# Fitting an antibody to a charged and greasy surface on a Fur family regulator

How does a binder cover a surface where arginines and glutamates lie beside exposed leucines and alanines? Burying nonpolar groups is generally favorable, but burying a charge costs energy unless a partner replaces the lost water. This site poses both problems across helices and loops of a Fur family peroxide stress response transcriptional regulator from Geovibrionaceae.

Target sequence: MYNVEHILRSHGLRATAQRLLICGEILDAGHIDIDTLYTRLKKKIISLSLATVYKNIHSLMEAGIVSELNVEGKKTLYELNIHQHIHHICDNCGKIEDLHIETEDVREKIASLSGRNIIGCKITVYGKCSDCA

Starting antibody Fv: VH: EVQLVQSGAEVKKPGASVKVSCKASGYTFTSAFMHWVRQAPGQGLEWIGGIIPLNGDAKYRRKFQGRVTMTADTSTSTVYMELSSLRSEDTAVYYCTRIDEDSRDVGLDYWGQGTLVTVSS VL: DVQVTQSPSSLSASVGDRVTITCRSSQSLLDRDGDNDLSWYLHKPGKAPQLLIYGASNRASGVPDRFSGSGSGTDFTLTISSLQPEDFATYYCLQDFSRPYTFGQGTKVEIK

Modelled complex:
Amino acid sequence: MYNVEHILRSHGLRATAQRLLICGEILDAGHIDIDTLYTRLKKKIISLSLATVYKNIHSLMEAGIVSELNVEGKKTLYELNIHQHIHHICDNCGKIEDLHIETEDVREKIASLSGRNIIGCKITVYGKCSDCA
Amino acid sequence: EVQLVQSGAEVKKPGASVKVSCKASGYTFTSAFMHWVRQAPGQGLEWIGGIIPLNGDAKYRRKFQGRVTMTADTSTSTVYMELSSLRSEDTAVYYCTRIDEDSRDVGLDYWGQGTLVTVSS
Amino acid sequence: DVQVTQSPSSLSASVGDRVTITCRSSQSLLDRDGDNDLSWYLHKPGKAPQLLIYGASNRASGVPDRFSGSGSGTDFTLTISSLQPEDFATYYCLQDFSRPYTFGQGTKVEIK
Repeated sequence: MYNVEHILRSHGLRATAQRLLICGEILDAGHIDIDTLYTRLKKKIISLSLATVYKNIHSLMEAGIVSELNVEGKKTLYELNIHQHIHHICDNCGKIEDLHIETEDVREKIASLSGRNIIGCKITVYGKCSDCA
Repeated sequence: EVQLVQSGAEVKKPGASVKVSCKASGYTFTSAFMHWVRQAPGQGLEWIGGIIPLNGDAKYRRKFQGRVTMTADTSTSTVYMELSSLRSEDTAVYYCTRIDEDSRDVGLDYWGQGTLVTVSS
Repeated sequence: DVQVTQSPSSLSASVGDRVTITCRSSQSLLDRDGDNDLSWYLHKPGKAPQLLIYGASNRASGVPDRFSGSGSGTDFTLTISSLQPEDFATYYCLQDFSRPYTFGQGTKVEIK
């Protein structure tokens, strides 16, 4: 469904083979830590270094294509900025679930009420997941 | 050293198809994009299309869309270009070439020797 | 799609002349990493094209220092500071920012 090459170009980045692979693996995982990502990438490109993966992640983040998801006590996770969704984090077991809820209304409301130019938002909610409730 | 070795010259009749191969060596095959460029007699260089060997994704110049198919075989480090419904104006030298982001020179730095395809009745 | 246009389409020159060729892009080729995704090639009949300049201004390995590239964004120039007999050829610019990649129409440099 998603054309990663088009996403890269529309954000001003060259669509290199490494960037296409990195974005593809992040997309397939939903959200993924760097060590797991690197392990998957090494299976496809033996010569790929961890330093190269970090460099490309930072370029993708600076371009707004990749975001960090930081959860207290957990490794940093990475995801693509291509779906509006909310992260639900279980305050008992730490389970991370995506709530597929449109967030554009929230961004627009904040912009209207604050009088500021709000270019985006990231929403994380906490509470017990269905298994812990 | 990097080498791109193409299949030999072809003579075809109008309406036929041709499949040109390009075997790569001397670098990590999946780290590069592979491209096909042609030059017809008296004409400039014309980009036909390119393929990402890593995932098989190919994109073609609009005028070739529907007539060209590019494939890659990572097990043999070979890319293929098949051009169908050949016309006399498809007579050209066809080159494979690469862009490898891990290369010292980031551009179309290595080229195959070229494959002459002649389309005549 | 991104288009690139070369000027002039042909020129006549003598050995030792300074030659300039321009390439203009329909949109900026300056990417977010700070690189201009424009390259220059030399092509002689019967031979494969040869990369001269990548990233608008970087000379490829083994290319003599009489070749230089300059420019950024939409306007680029290839300069040959002192034309040599082996430099009579057709020169092409290429945008390689995004597929479909596009060559300029070529500039034929002929002996006067």

Antibody residues carry H: for the heavy chain or L: for the light chain, target residues have no prefix, and numbering is sequential along each chain. All structures and outcomes come from a model's prediction of the interface, not from an assay. Each variant is made from, and compared with, the best design so far.

## The acidic edge at E5

Q: What does H:D57E + L:R99F do?

A: The predicted effect is positive, and both mutations carry forward. In CDR-H2, H:D57 lies near the like charge of E5, whereas the longer glutamate avoids that pairing and just grazes L20. In CDR-L3, L:R99 trades a salt bridge with E5 and a backbone hydrogen bond to R9 for phenylalanine packing against E5. Nearby, H:I52 gains contact with A17 and L21, while H:F33 loses A15 and T16. Less repulsion and new packing may both help, but neither mutation can be credited alone.

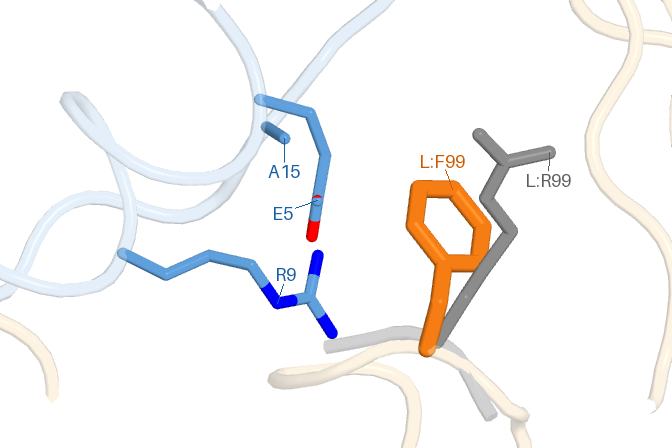
L:R99F beside E5, R9 and A15, with the old side chain gray, the new one orange and target residues blue. Only one of the repeated predictions is pictured each time, with dashes for its possible hydrogen bonds; a bond that most other predictions lack is treated as absent in the text.

## The A17 to L21 helix and the G12 loop

Q: How does H:T28H + H:I52K fare?

A: It comes out far behind in the prediction. H:T28 only brushes S47, but H:I52 rests against A17, L20 and L21. The model cannot place the variant reliably, so its new contacts are unknown. A lysine charge on that nonpolar patch is a plausible cause, though the histidine may contribute.

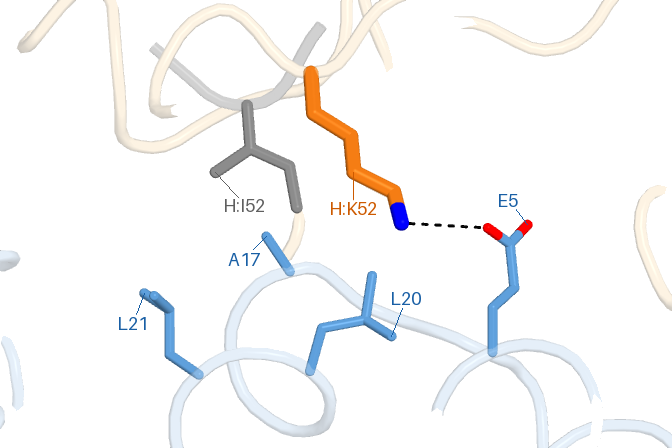
H:I52K with E5, A17, L20 and L21.

Q: What happens with L:R32G in CDR-L1?

A: Computed binding goes down sharply. L:R32 makes a backbone-to-backbone hydrogen bond with G12 and leans on A63, while the glycine variant has no dependable bound structure. Glycine could in principle keep that bond, so lost side-chain packing or a floppier loop may be responsible.

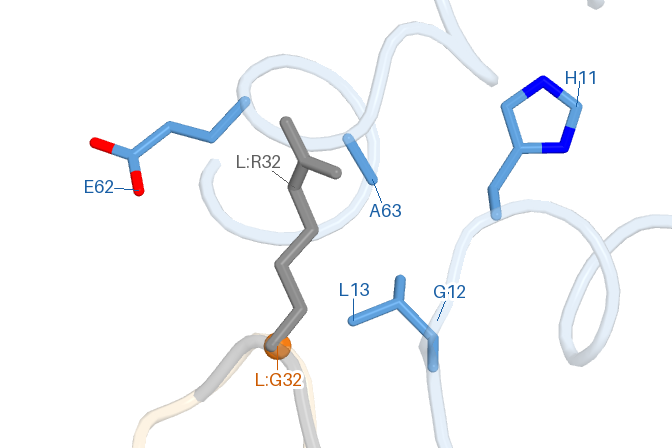
L:R32G near H11, G12, L13, E62 and A63.

Q: What is the effect of H:F33I + L:F97L?

A: The variant is much less likely to bind, by the model. H:F33 lies against A17 and L:F97 against G12, and no convincing complex emerges once both are replaced. Flat rings may cover these small residues better than branched side chains can.

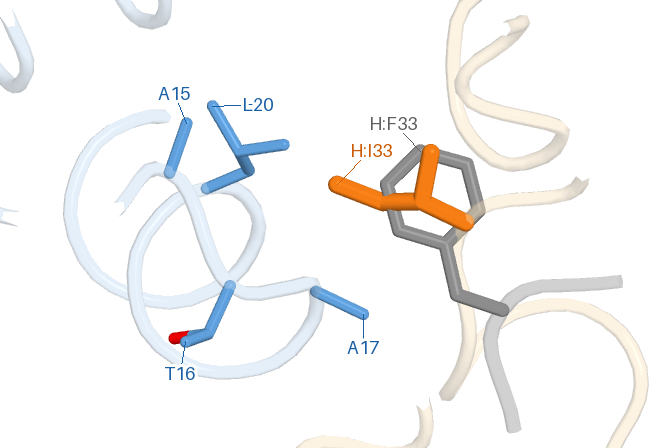
H:F33I beside A15, T16, A17 and L20.

Q: And H:I52N on its own?

A: It is expected to reduce affinity greatly. Isoleucine covers A17, L20 and L21, whereas the similarly sized but polar asparagine leaves the binding geometry unresolved. Together with the lysine variant, this suggests that the position needs a hydrophobic side chain.

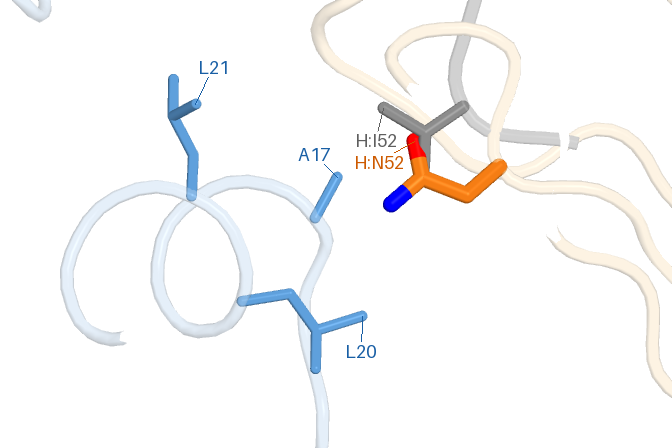
H:I52N facing A17, L20 and L21.

## The flanks at K44, R19 and E5

Q: Where does H:L54W + H:D102K land?

A: The predicted effect is strongly negative. H:L54 sits among L21, K44 and I45, and H:D102 in CDR-H3 hydrogen bonds to Q18 and S47. Tryptophan may be too bulky, and lysine cannot accept hydrogen bonds as aspartate does. Without a trustworthy structure of the variant, either explanation stays open.

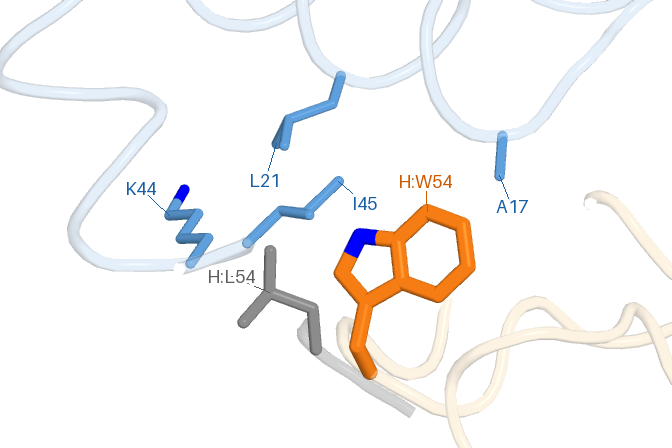
H:L54W with A17, L21, K44 and I45.

Q: What follows from H:K59F + L:D33W?

A: Computed binding falls steeply. H:K59 lies against E5, while L:D33 forms a salt bridge with R19 and a hydrogen bond to S59. The variant's placement is uncertain, but both mutations remove a charge that complements the target, which may explain the loss.

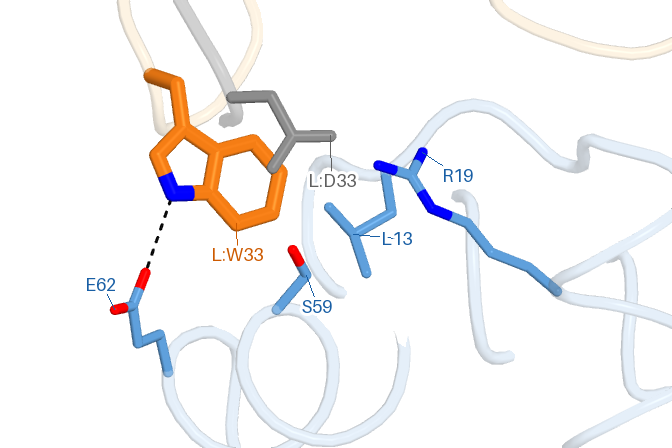
L:D33W among L13, R19, S59 and E62.

Q: How does L:D31L + L:R32Y compare?

A: It trails far behind in the prediction. L:D31 only skims G12 and R14, and L:R32 holds the G12 backbone and touches A63. The model settles on no clear arrangement afterward. Changing these neighbors together may disturb the shape of CDR-L1.

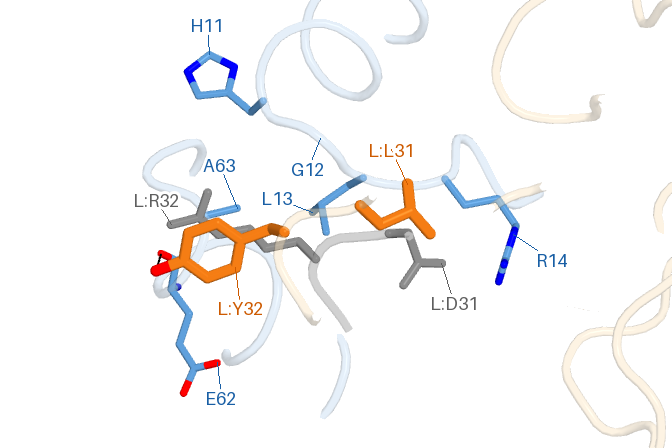
L:D31L + L:R32Y near G12, L13, R14 and A63.

Q: What about H:E57F + H:K59F?

A: The model rates it less likely to bind. H:E57 has only slight contact with L20, H:K59 lies against E5, and the new rings cannot be positioned with confidence. Both variants containing H:K59F lose ground, consistent with a preference for lysine near E5, although neither isolates it.

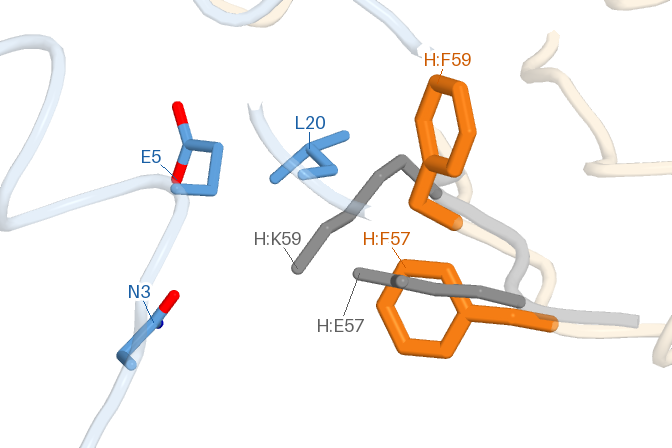
H:E57F + H:K59F laid onto the earlier design's pose, with N3, E5 and L20.

Q: What does H:L54A + L:F99L do?

A: It comes out ahead in the prediction and becomes the best design so far. H:A54 still meets L21 and K44, though not I45, and L:L99 keeps the packing on E5 while adding a backbone hydrogen bond to it. L:F97 gains contact with R9, but H:K59 loses E5 and L:D33 loses S59. These mixed changes do not clearly explain the gain, though alanine may ease crowding in CDR-H2.

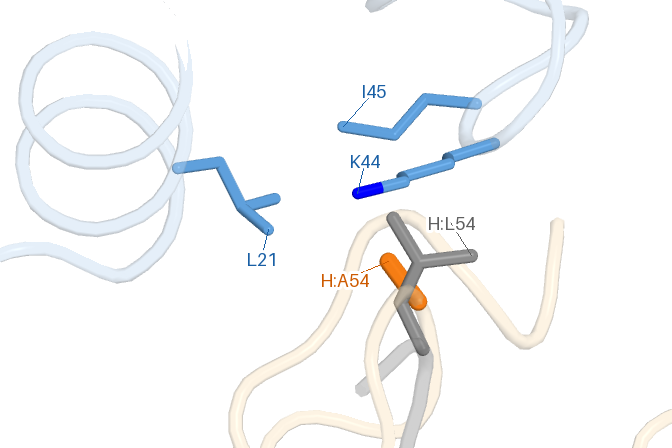
H:L54A beside L21, K44 and I45.

Q: How does L:D33E + L:D37N fare in CDR-L1?

A: The pair is expected to enhance affinity, and both mutations are kept. L:E33 retains the R19 salt bridge, hydrogen bonds to S59 and lies against L13, plausibly thanks to its longer reach. L:N37 touches R14 as the aspartate does. Meanwhile, H:E101 exchanges its contacts with A17 and Q18 for a salt bridge with R14, and L:R32 and L:F97 gain packing on G12 and L13, respectively. Either mutation could drive the improvement.

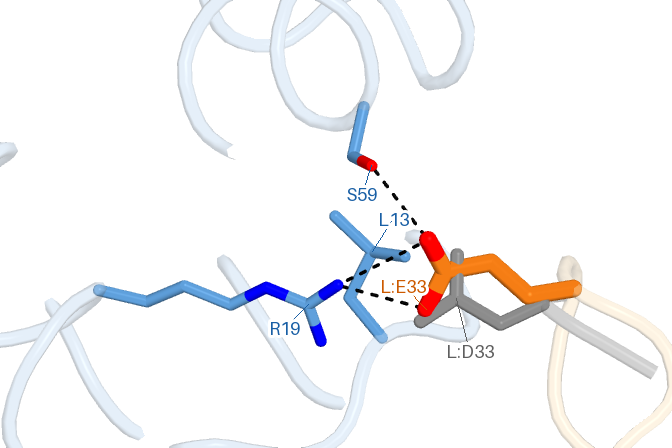
L:D33E with L13, R19 and S59.

## Packing around G12, L21 and E5

Q: What is the effect of H:T30P + L:F97L?

A: Computed binding goes down. H:T30 hydrogen bonds to the K44 backbone and rests on I45, whereas proline, which cannot donate a hydrogen bond, hardly reaches either. L:F97 spreads over R9, G12, L13 and R14, but leucine merely grazes R14 and A15. New contacts from H:S31 to I45 and H:E101 to A17 apparently do not compensate.

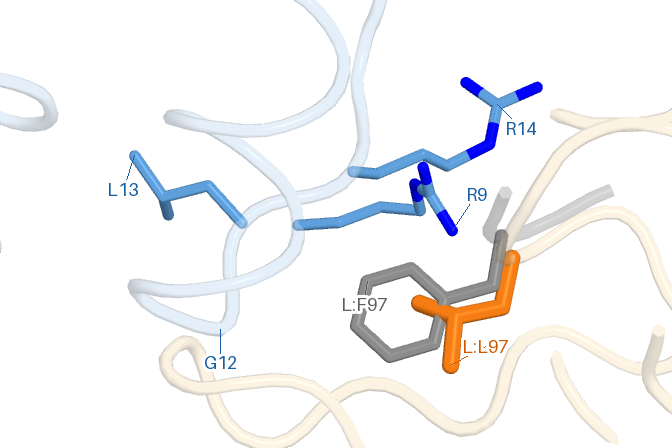
L:F97L near R9, G12, L13 and R14.

Q: What happens with H:N55Y in CDR-H2?

A: The predicted effect is large and negative. Both side chains contact L21, so the local contacts do not explain it. Elsewhere, H:T28 loses S47 and H:F33 loses A17, suggesting that the larger ring shifts the heavy chain on the target.

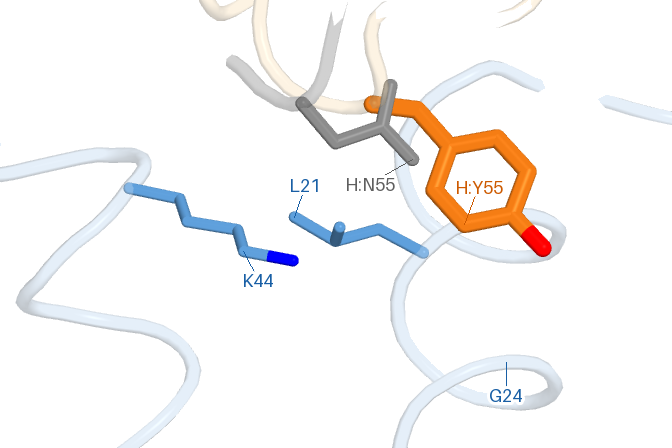
H:N55Y with L21, G24 and K44.

Q: Where does L:L99F land?

A: It is more likely to bind, by the model, and carries forward. Phenylalanine stays against E5 without leucine's backbone hydrogen bond, and H:K59 gains a salt bridge with E5, which may account for the benefit. Since phenylalanine beats leucine here, H:L54A probably supplies the gain in H:L54A + L:F99L, although the backgrounds differ.

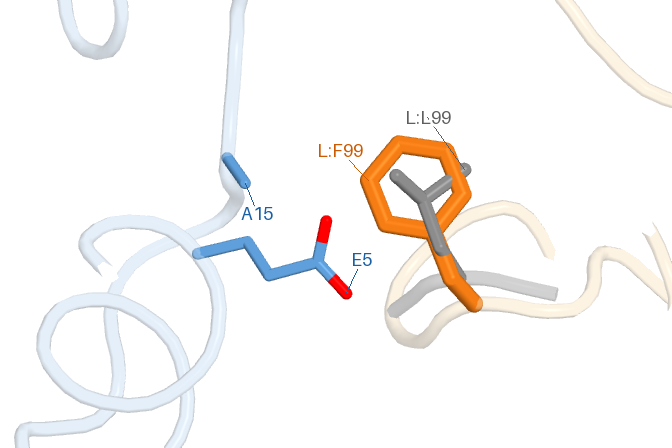
L:L99F beside E5 and A15.

Q: How does L:F97E compare?

A: It is expected to reduce affinity substantially. The ring covers G12 and R14, whereas glutamate makes only glancing contact with R9 and R14 and forms no salt bridge. H:D102 gains a hydrogen bond to S47, evidently too little to compensate. Even beside arginines, packing seems to matter more here than opposite charge.

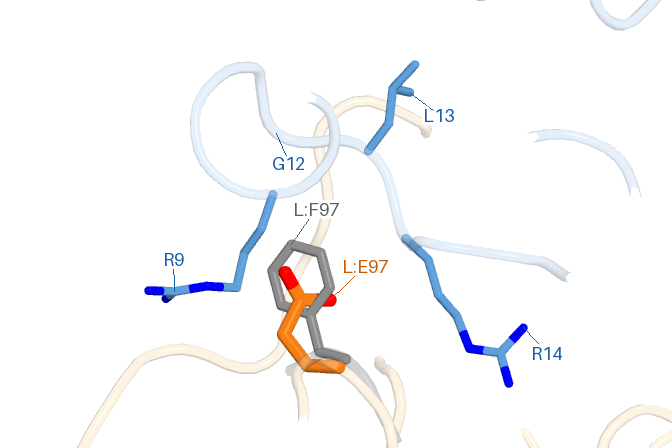
L:F97E with R9, G12, L13 and R14.

Q: What does H:F33L do in CDR-H1?

A: It falls far behind in the prediction. Phenylalanine spans A17 and L20, but leucine reaches only A17. Packing also disappears between H:T28 and S47, H:I52 and A17, and H:A54 and K44. Hydrophobicity alone appears insufficient, in line with the variant containing H:F33I.

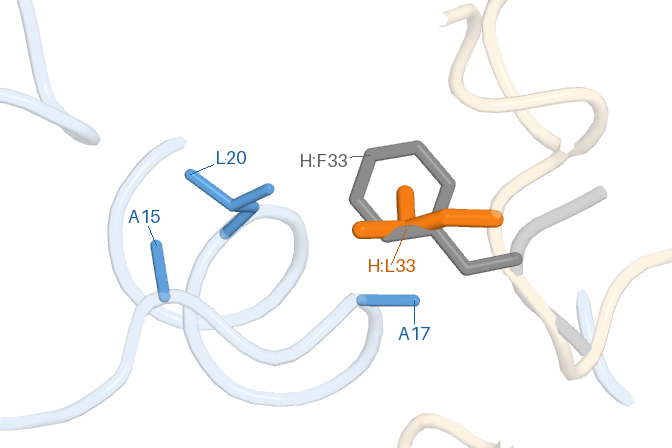
H:F33L facing A15, A17 and L20.

## The whole interface

The best design overall carries H:L54A + H:D57E + L:D33E + L:D37N + L:R99F. It comes out far ahead of the start in the prediction, with moderate confidence in its modelled interface.

Final sequence: VH: EVQLVQSGAEVKKPGASVKVSCKASGYTFTSAFMHWVRQAPGQGLEWIGGIIPANGEAKYRRKFQGRVTMTADTSTSTVYMELSSLRSEDTAVYYCTRIDEDSRDVGLDYWGQGTLVTVSS VL: DVQVTQSPSSLSASVGDRVTITCRSSQSLLDREGDNNLSWYLHKPGKAPQLLIYGASNRASGVPDRFSGSGSGTDFTLTISSLQPEDFATYYCLQDFSFPYTFGQGTKVEIK

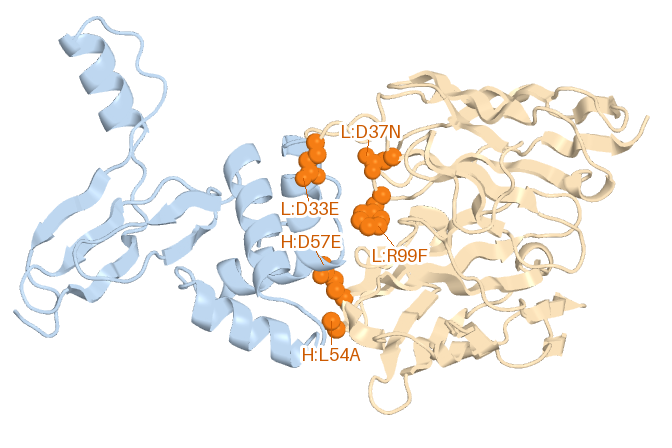
The final complex, with the target pale blue, the binder pale orange and side chains that differ from the start as orange spheres.

The predictions favor a nonpolar core, with an aromatic ring at H:F33 and a hydrophobic side chain at H:I52 covering the A17, L20 and L21 patch. They also favor rings at L:F97, over G12 and R14, and at L:F99, against E5. Beside L21, compact residues such as H:A54 and H:N55 appear preferable.

Around that core, the favored design matches charges: H:K59 with E5, L:E33 with R19, and H:E101 and L:D96 with R14. It also keeps hydrogen bonds from H:T30 to the K44 backbone, H:D102 to Q18 and L:R32 to the G12 backbone. Most of these polar positions are not tested singly, so their individual importance is less certain.

The predictions argue against polar or charged residues at H:I52, smaller aliphatic side chains at H:F33 or L:F97, an acid at L:F97, glycine at L:R32, and bulky rings at H:A54, H:N55 or the charged partners of E5 and R19.